The target was the phosphocarrier protein HPr from Eubacteriales.

Target sequence: MVSQKVTIKNPTGLHLRPAGILCKKAMQYRSSIRFRFRNTTANAKSVLSVLGACVKAGDEIEFFCEGSDEKEALTDIVKLVEDGLGE

Starting antibody Fv, with VH and VL each numbered sequentially: VH: QVQLVQSGAEVKKPGSSVKVSCKASGYTFDESLISWVRQAPGQGLEYLGIIITVLDLSNYNEKFKGRVTITADKSTSTAYMELSSLRSEDTAVYYCARINVSYGPAPLGLDVWGQGTMVTVSS VL: DVVMTQSPLSLPVTLGQPASISCRSSQSLLDPNGNNFLYWFQQRPGQSPRRLIYKASESASGVPDRFSGSGSGTDFTLKISRVEAEDVGVYYCMQGFGEDPTFGQGTKLEIK

This is the structural model for those sequences.
Amino acid sequence: MVSQKVTIKNPTGLHLRPAGILCKKAMQYRSSIRFRFRNTTANAKSVLSVLGACVKAGDEIEFFCEGSDEKEALTDIVKLVEDGLGE
Amino acid sequence: QVQLVQSGAEVKKPGSSVKVSCKASGYTFDESLISWVRQAPGQGLEYLGIIITVLDLSNYNEKFKGRVTITADKSTSTAYMELSSLRSEDTAVYYCARINVSYGPAPLGLDVWGQGTMVTVSS
Amino acid sequence: DVVMTQSPLSLPVTLGQPASISCRSSQSLLDPNGNNFLYWFQQRPGQSPRRLIYKASESASGVPDRFSGSGSGTDFTLKISRVEAEDVGVYYCMQGFGEDPTFGQGTKLEIK
Repeated sequence: MVSQKVTIKNPTGLHLRPAGILCKKAMQYRSSIRFRFRNTTANAKSVLSVLGACVKAGDEIEFFCEGSDEKEALTDIVKLVEDGLGE
Repeated sequence: QVQLVQSGAEVKKPGSSVKVSCKASGYTFDESLISWVRQAPGQGLEYLGIIITVLDLSNYNEKFKGRVTITADKSTSTAYMELSSLRSEDTAVYYCARINVSYGPAPLGLDVWGQGTMVTVSS
Repeated sequence: DVVMTQSPLSLPVTLGQPASISCRSSQSLLDPNGNNFLYWFQQRPGQSPRRLIYKASESASGVPDRFSGSGSGTDFTLKISRVEAEDVGVYYCMQGFGEDPTFGQGTKLEIK
């Protein structure tokens, strides 16, 4: 299992489009991909789970990837978030 | 003024597929999620899956993985649900419902429902 | 999966009397901002479900004041202060922020 903290920089946070973009990327990997925000753990492969975490611009979240492609998954997810999730 | 209008009732044989349409009006289709929920006669409600309409990105209930396909056509503001390899236990009314996300990242639930489409699977 | 358990499953009520429906979830429905993602729906005979309550206690537009929701975390209640004939139907609770939305079994409200 690999993990990394990342700050959400895009203006709407994990709203509809950014949440969908994150979910679409996560679904490309075999690994389990979750993130922790405060006391909540969300499944990055579920758009409803991502929306339900209520992550805003400026919030820090921690991704956890576990599986055969866990390192590649974490690298791609972190880059996607740092690139602004399409915003 | 917000409406979801579904295609008409269908009678299908086991092993076939059904595709139900759900046409949205009175709001911006691209800024919503459309979910699909079914109800067998005399039974409760069961979630099938959702689509983010603008991204054509679907999530499915694991129970139906491999049998359900949810798509959208932005140009006609229409969502579709296709269920394959039909069985008699798939006999149900199928609903589309909007998940409202207008007030930030947290949805307000299934706020608008279609009228339902009865799908009967019999030999 | 988040299991939603309703009680009672059948609720005969005299017109004009109050009614109360319980819903319990197998997990807390509290989000990071203190909102409960618990929803109540009414399904009248032969009709589509209609949203009554969202976020456990917020009334949907057009819902009569006699309907109210309460509760937090895992325990939730829908109350009808004075049951009317038009209230006949099945009531469902739903959670919306597990991996998949899940519904309670339904509570059939009948007059008598």

All structures and effects on binding described here came from calculation rather than experiment.

## Candidate 1

VH L57Y with VL F97G left predicted binding about the same, and the starting design remained the current lead. In CDR-H2, VH Tyr57 kept the leucine's contacts with target Cys23 and Lys24 but not Gly20. VL Phe97 had only grazed target Leu48 and Gly52, so its ring probably contributed little.

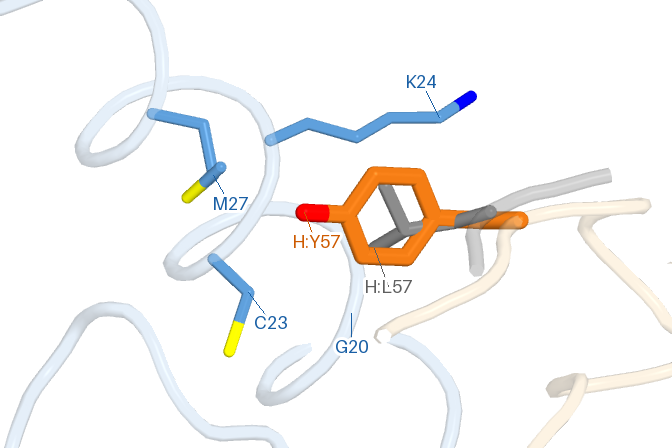
VH L57Y beside target Gly20, Cys23, Lys24 and Met27, with the old side chain gray, the new one orange and target residues blue. These views use one predicted model apiece and draw its polar contacts as dashes; the text follows the consensus of the predictions, so the two can differ.

## Candidate 2

Combining VH L33F and VL P32L produced a large predicted loss. VH Leu33 had rested against target Leu16 and Leu51, while VL Pro32 had met target Phe37 and Thr40 and hydrogen-bonded through its backbone to Arg38. The variant could not be placed reliably, so crowding by the larger side chains was only a possible explanation.

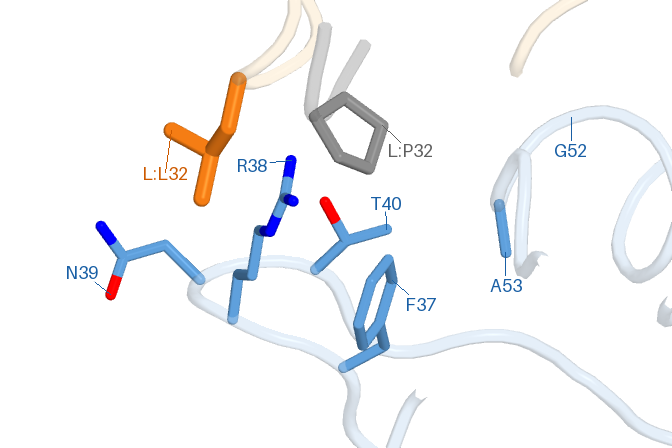
VL P32L, laid onto the earlier design's pose, with target Phe37, Arg38, Asn39 and Thr40.

## Candidate 3

With VH S58D and VL P32S, the predicted loss was large. VL Ser32 hydrogen-bonded to the backbone of target Asn39, and VH Asp58 lacked the serine's faint contact with target Met27. The pose shifted, parting VH Ile50 from target Leu48 and VH Leu57 from target Cys23, and breaking the bond from VH Asn59 to target Val47. That disruption probably outweighed the new bond.

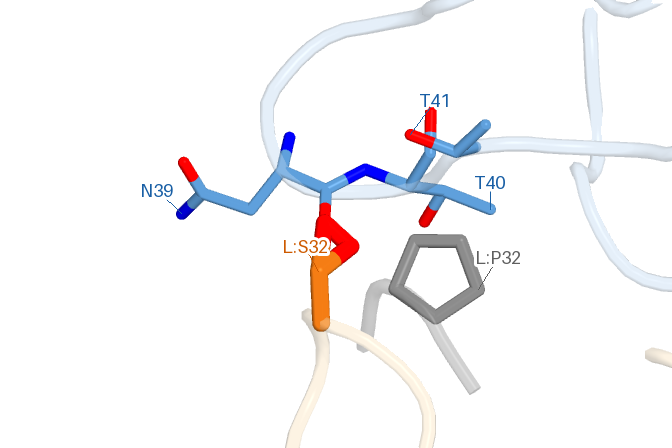
VL P32S near target Asn39, Thr40 and Thr41, with the old binder laid onto the new pose.

## Candidate 4

VH Y103R and VL D31N gave a predicted gain and were carried forward. VH Arg103 brushed target His15, whereas the tyrosine had lacked a lasting partner. VL Asn31, like the aspartate, only skimmed target Gly52 and Cys54. Both substitutions made the binder more positive, but these sparse contacts did not explain the gain.

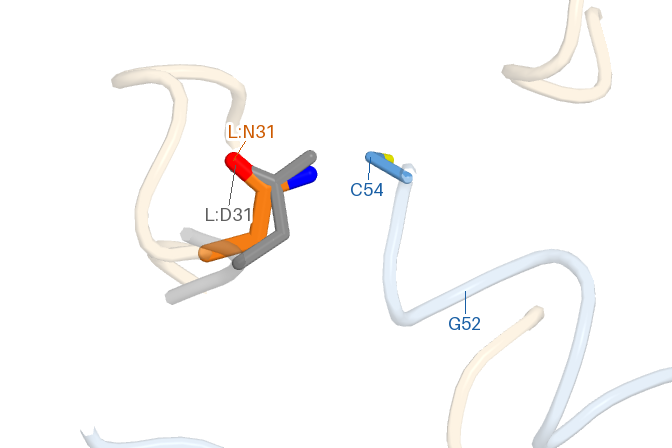
VL D31N beside target Gly52 and Cys54.

## Candidate 5

Introducing VH L57P and VL P32E led to a predicted loss. VH Leu57 had spanned Gly20, Cys23, Lys24 and Met27 on a target helix, of which proline reached only Gly20 and Lys24. VL Glu32 met target Asn39 instead of Thr40. Reduced helix coverage may have mattered more than a new salt bridge between VL Glu99 and target Arg34.

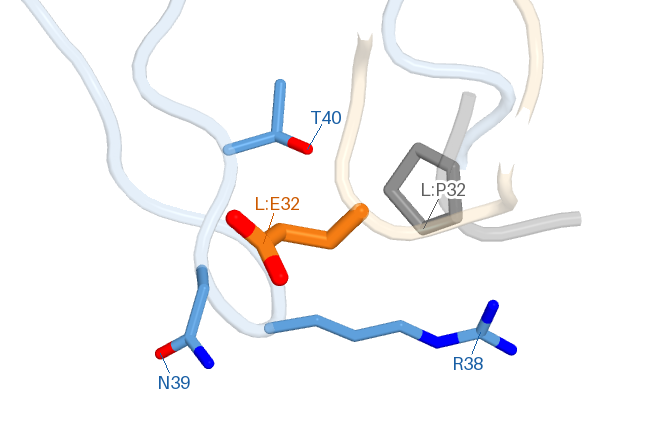
VL P32E with target Arg38, Asn39 and Thr40.

## Candidate 6

VH L57T was paired with the reversion VL N31D, for a predicted loss. The shorter, polar VH Thr57 scarcely reached target Gly20 and Lys24 and left Cys23 and Met27 behind. VL Asp31 restored a negative charge near target Gly52 and Cys54 without altering those light contacts. Either change could have been responsible.

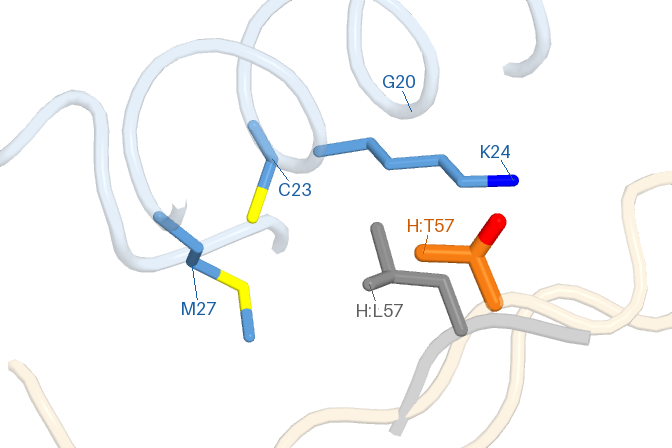
VL-distal substitution VH L57T with target Gly20, Cys23, Lys24 and Met27.

## Candidate 7

VH V54I and VL P32T were neutral in the prediction and were not retained. Despite its extra carbon, VH Ile54 touched target Arg17 as lightly as valine had. VL Thr32 lay against target Arg38 and Asn39 instead of Thr40, apparently an even exchange.

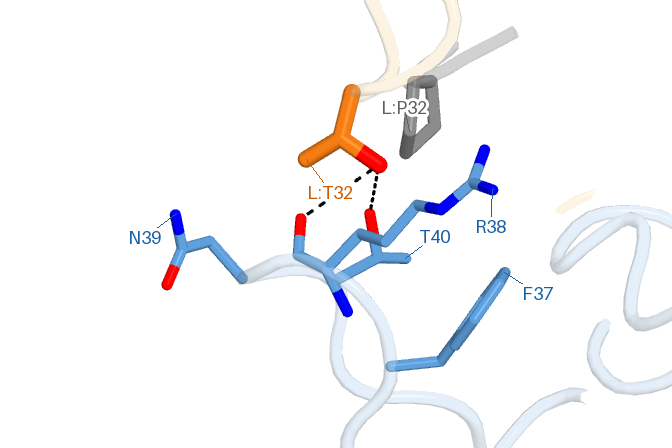
VL P32T alongside target Phe37, Arg38, Asn39 and Thr40.

## Candidate 8

VH S102N together with VL P32S yielded a predicted gain, and this candidate became the current lead. Where proline had simply leaned on target Thr40, VL Ser32 contacted Arg38 and hydrogen-bonded to Thr40 and the backbones of Asn39 and Thr40. Serine offers a hydroxyl and a backbone NH, both absent from proline. VH Asn102 turned a faint contact with target His15 into a hydrogen bond from its own backbone.

Neither substitution was tested alone, but the result suggested that candidate 3 had suffered from VH S58D or its different background.

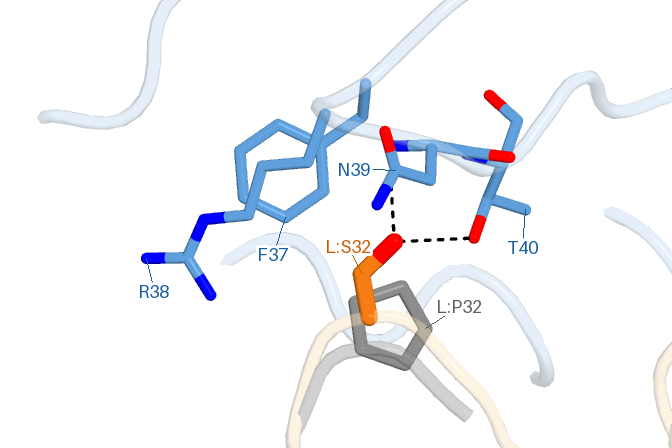
VL P32S with target Phe37, Arg38, Asn39 and Thr40.

## Candidate 9

For VH N59D and VH P107K, the outcome was a predicted loss. VH Asn59 had hydrogen-bonded to the backbones of target Lys45 and Val47, whereas aspartate lay against Met27, plausibly because a carboxylate cannot donate to backbone carbonyls. VH Lys107 also gave up the proline's contact with target Leu51, although VH Leu108 now met that residue.

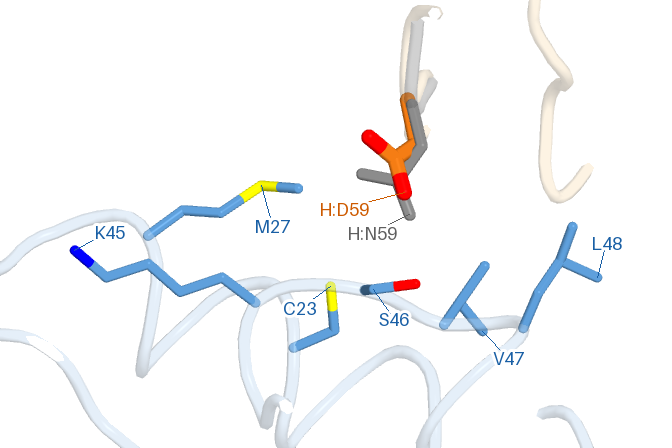
VH N59D among target Met27, Lys45, Ser46 and Val47.

## Candidate 10

VL N33Y and VL F37N made no appreciable predicted difference, leaving the current lead in place. VL Tyr33 kept the bond to the target Cys54 backbone, bonded to Asp59 instead of Arg38, and lay against target Phe37, Cys54 and Lys56. VL Asn37 retained little of the phenylalanine's contact with target Gly52, so opposing effects may have cancelled.

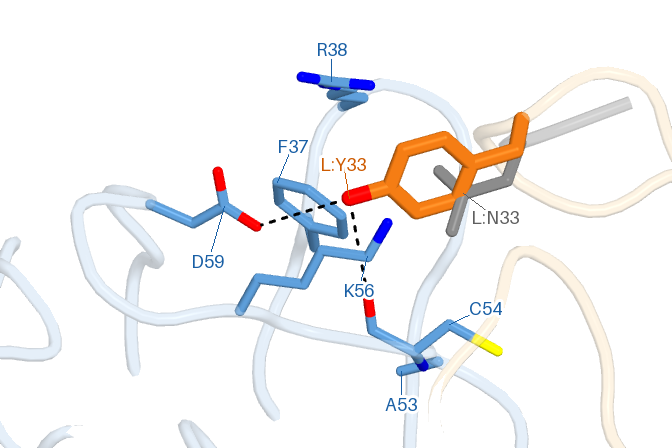
VL N33Y with target Phe37, Arg38, Cys54, Lys56 and Asp59.

## Candidate 11

VH S58W plus VH I99M brought a predicted loss. VH Met99 engaged target Leu48 more fully than isoleucine had, and VH Trp58 stayed in marginal contact with target Met27. The contacts did not account for the result.

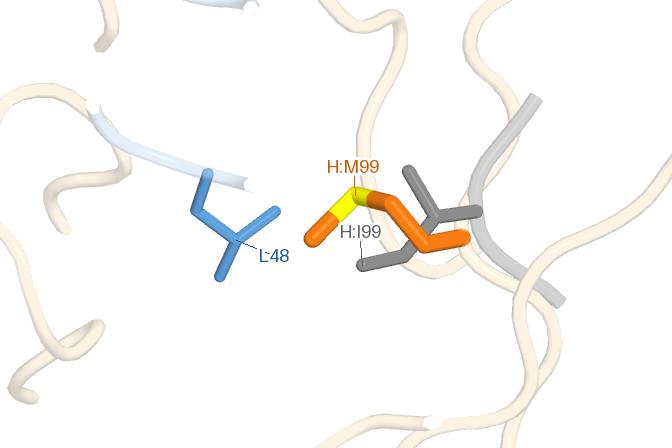
VH I99M beside target Leu48.

## Candidate 12

After VH E31D and VL F97Y, predicted binding was essentially unchanged, and neither was kept. Either acid at VH position 31 only grazed target Leu16. VL Tyr97 hydrogen-bonded to target Thr40, perhaps offsetting the loss of the phenylalanine's contact with Leu48 and its backbone bond to Gly52.

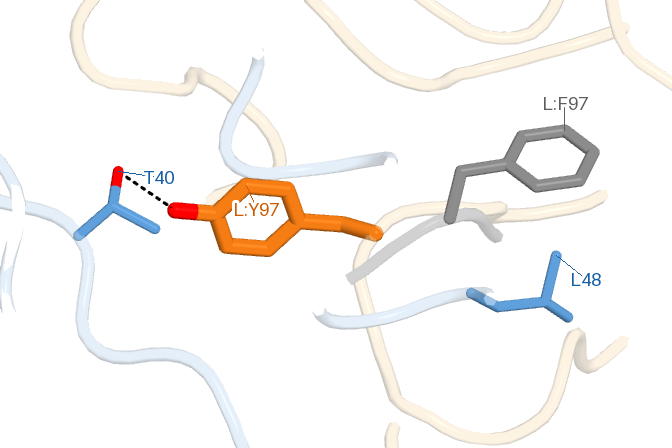
VL F97Y with target Thr40 and Leu48.

## Candidate 13

VL S32D and VL G98S resulted in a predicted loss. VL Asp32 preserved the serine's hydrogen bonds, and VL Ser98 lost only the glycine's faint contacts with target Leu48 and Ser49, so the contacts explained little. Desolvating a carboxylate or restricting a flexible glycine site might have been costly.

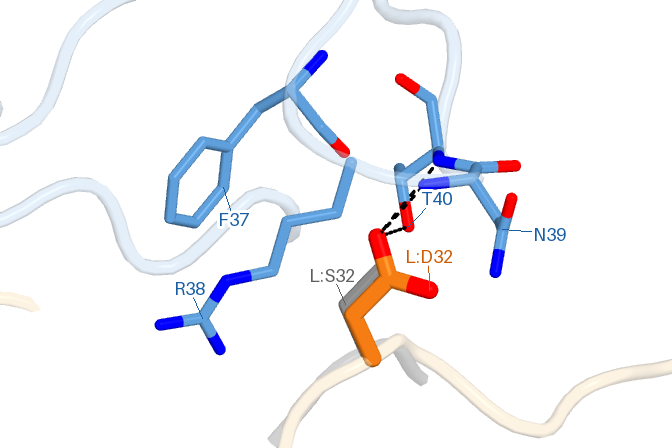
VL S32D near target Phe37, Arg38, Asn39 and Thr40.

## Candidate 14

The pair VH L33R and VH N102M caused a large predicted loss. VH Arg33 lost target Leu51 and hardly reached Leu16, suggesting that a charged group suited this hydrophobic patch poorly. VH Met102 lacked the backbone bond to target His15. Contacts along CDR-H2 also changed, with VH Leu57 trading target Gly20 and Cys23 for Val47.

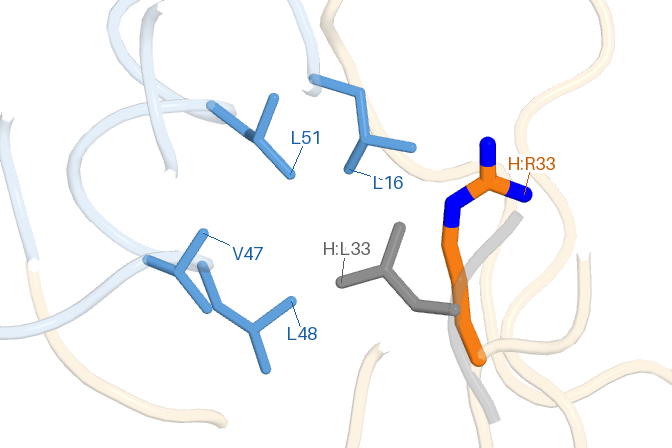
VH L33R with target Leu16, Val47, Leu48 and Leu51.

## Candidate 15

When VH L33N was combined with VH L57V, a large predicted loss followed. Polar VH Asn33 kept only a trace of contact with target Leu16 and none with Leu51, while the shorter VH Val57 held only target Lys24. Weakening both hydrophobic contacts at once was the likely cause. VL Asn33 also lost its bond to the target Cys54 backbone.

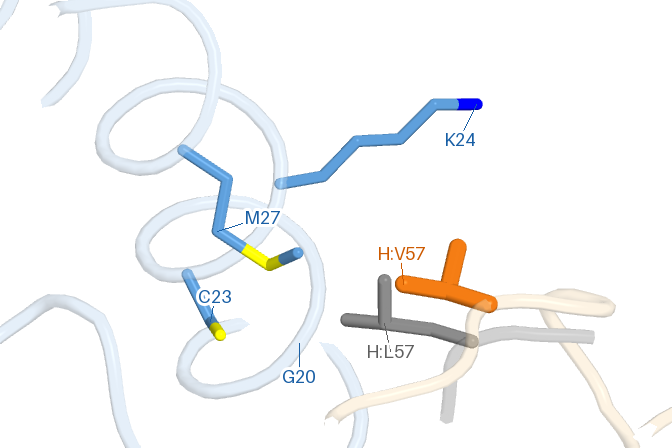
VH L57V beside target Gly20, Cys23, Lys24 and Met27.

## Candidate 16

VH I52L and VH G104E delivered a predicted gain and entered the current lead. VH Leu52 kept target Leu16 but released Val47, and VH Leu33 lost its contact with Leu16. Meanwhile, the VH Leu55 backbone bonded to target Lys24, and VH Asn59 settled against target Ser46. VH Glu104 lightly touched target His15 and now Lys56. Better seating of CDR-H2 or charge attraction may have helped, although no salt bridge appeared.

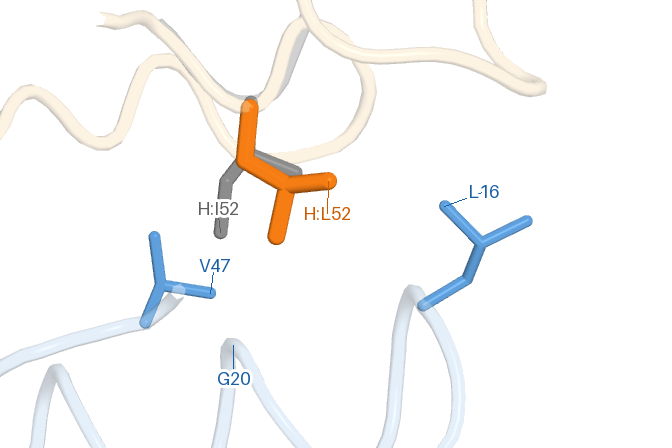
VH I52L with target Leu16, Gly20 and Val47.

## Candidate 17

VH E31F with VH V54I came out level in the prediction and was not adopted. VH Phe31 touched target Leu16 no more than glutamate had, and VH Ile54 reproduced the valine's contact with target Arg17. VH Pro105 lost contact with target Cys54 at no evident net cost.

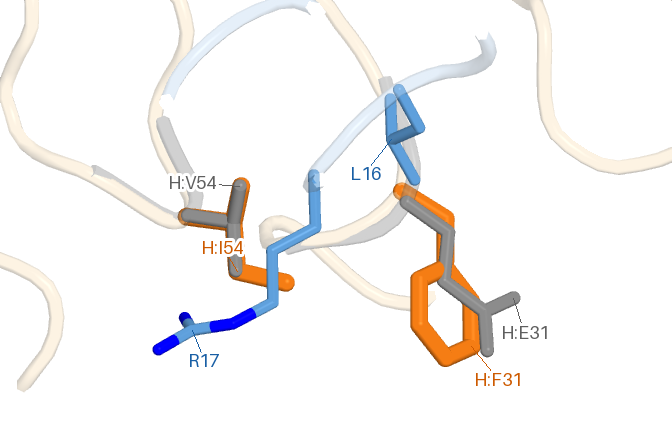
VH V54I and VH E31F near target Leu16 and Arg17.

## What the predictions favored

Candidate 16 was the best design overall, with a large predicted gain over the start. It carried VH I52L, S102N, Y103R and G104E, and VL D31N and P32S.

Final sequence: VH: QVQLVQSGAEVKKPGSSVKVSCKASGYTFDESLISWVRQAPGQGLEYLGIILTVLDLSNYNEKFKGRVTITADKSTSTAYMELSSLRSEDTAVYYCARINVNREPAPLGLDVWGQGTMVTVSS VL: DVVMTQSPLSLPVTLGQPASISCRSSQSLLNSNGNNFLYWFQQRPGQSPRRLIYKASESASGVPDRFSGSGSGTDFTLKISRVEAEDVGVYYCMQGFGEDPTFGQGTKLEIK

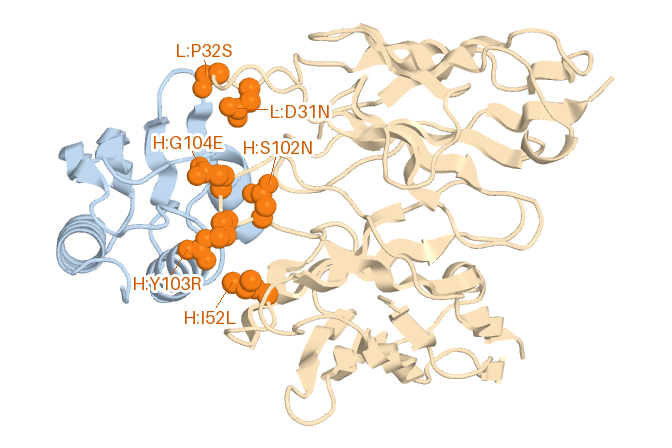
The final complex, with the target pale blue, the binder pale orange and side chains that differ from the start as orange spheres.

The predictions favored an aliphatic surface against the target's helices and Leu16 loop. VH Leu33 met target Leu51, VH Ile50 and VL Pro101 met target Leu48, and VH Leu52 and Val101 met target Leu16. VH Val54, Leu55 and Leu57 covered the target helix from Arg17 to Met27, while VH Pro105 and VL Phe37 lay against target Cys54.

Around this core, small neutral polar side chains were preferred: VH Asn59 for the backbones of target Lys45 and Val47, VL Asn31 for the backbone of target Gly52, and VL Ser32 beside target Arg38. The hydrogen bonds first seen for VL Ser32 and VH Asn102 did not persist in the final model, leaving their importance uncertain.

Although paired substitutions prevented individual attribution, the predictions argued against replacing VH Leu33, shortening VH Leu57, or placing acids at VH positions 58 and 59 or VL positions 31 and 32. Extra bulk at VH positions 31 and 54 offered no predicted advantage.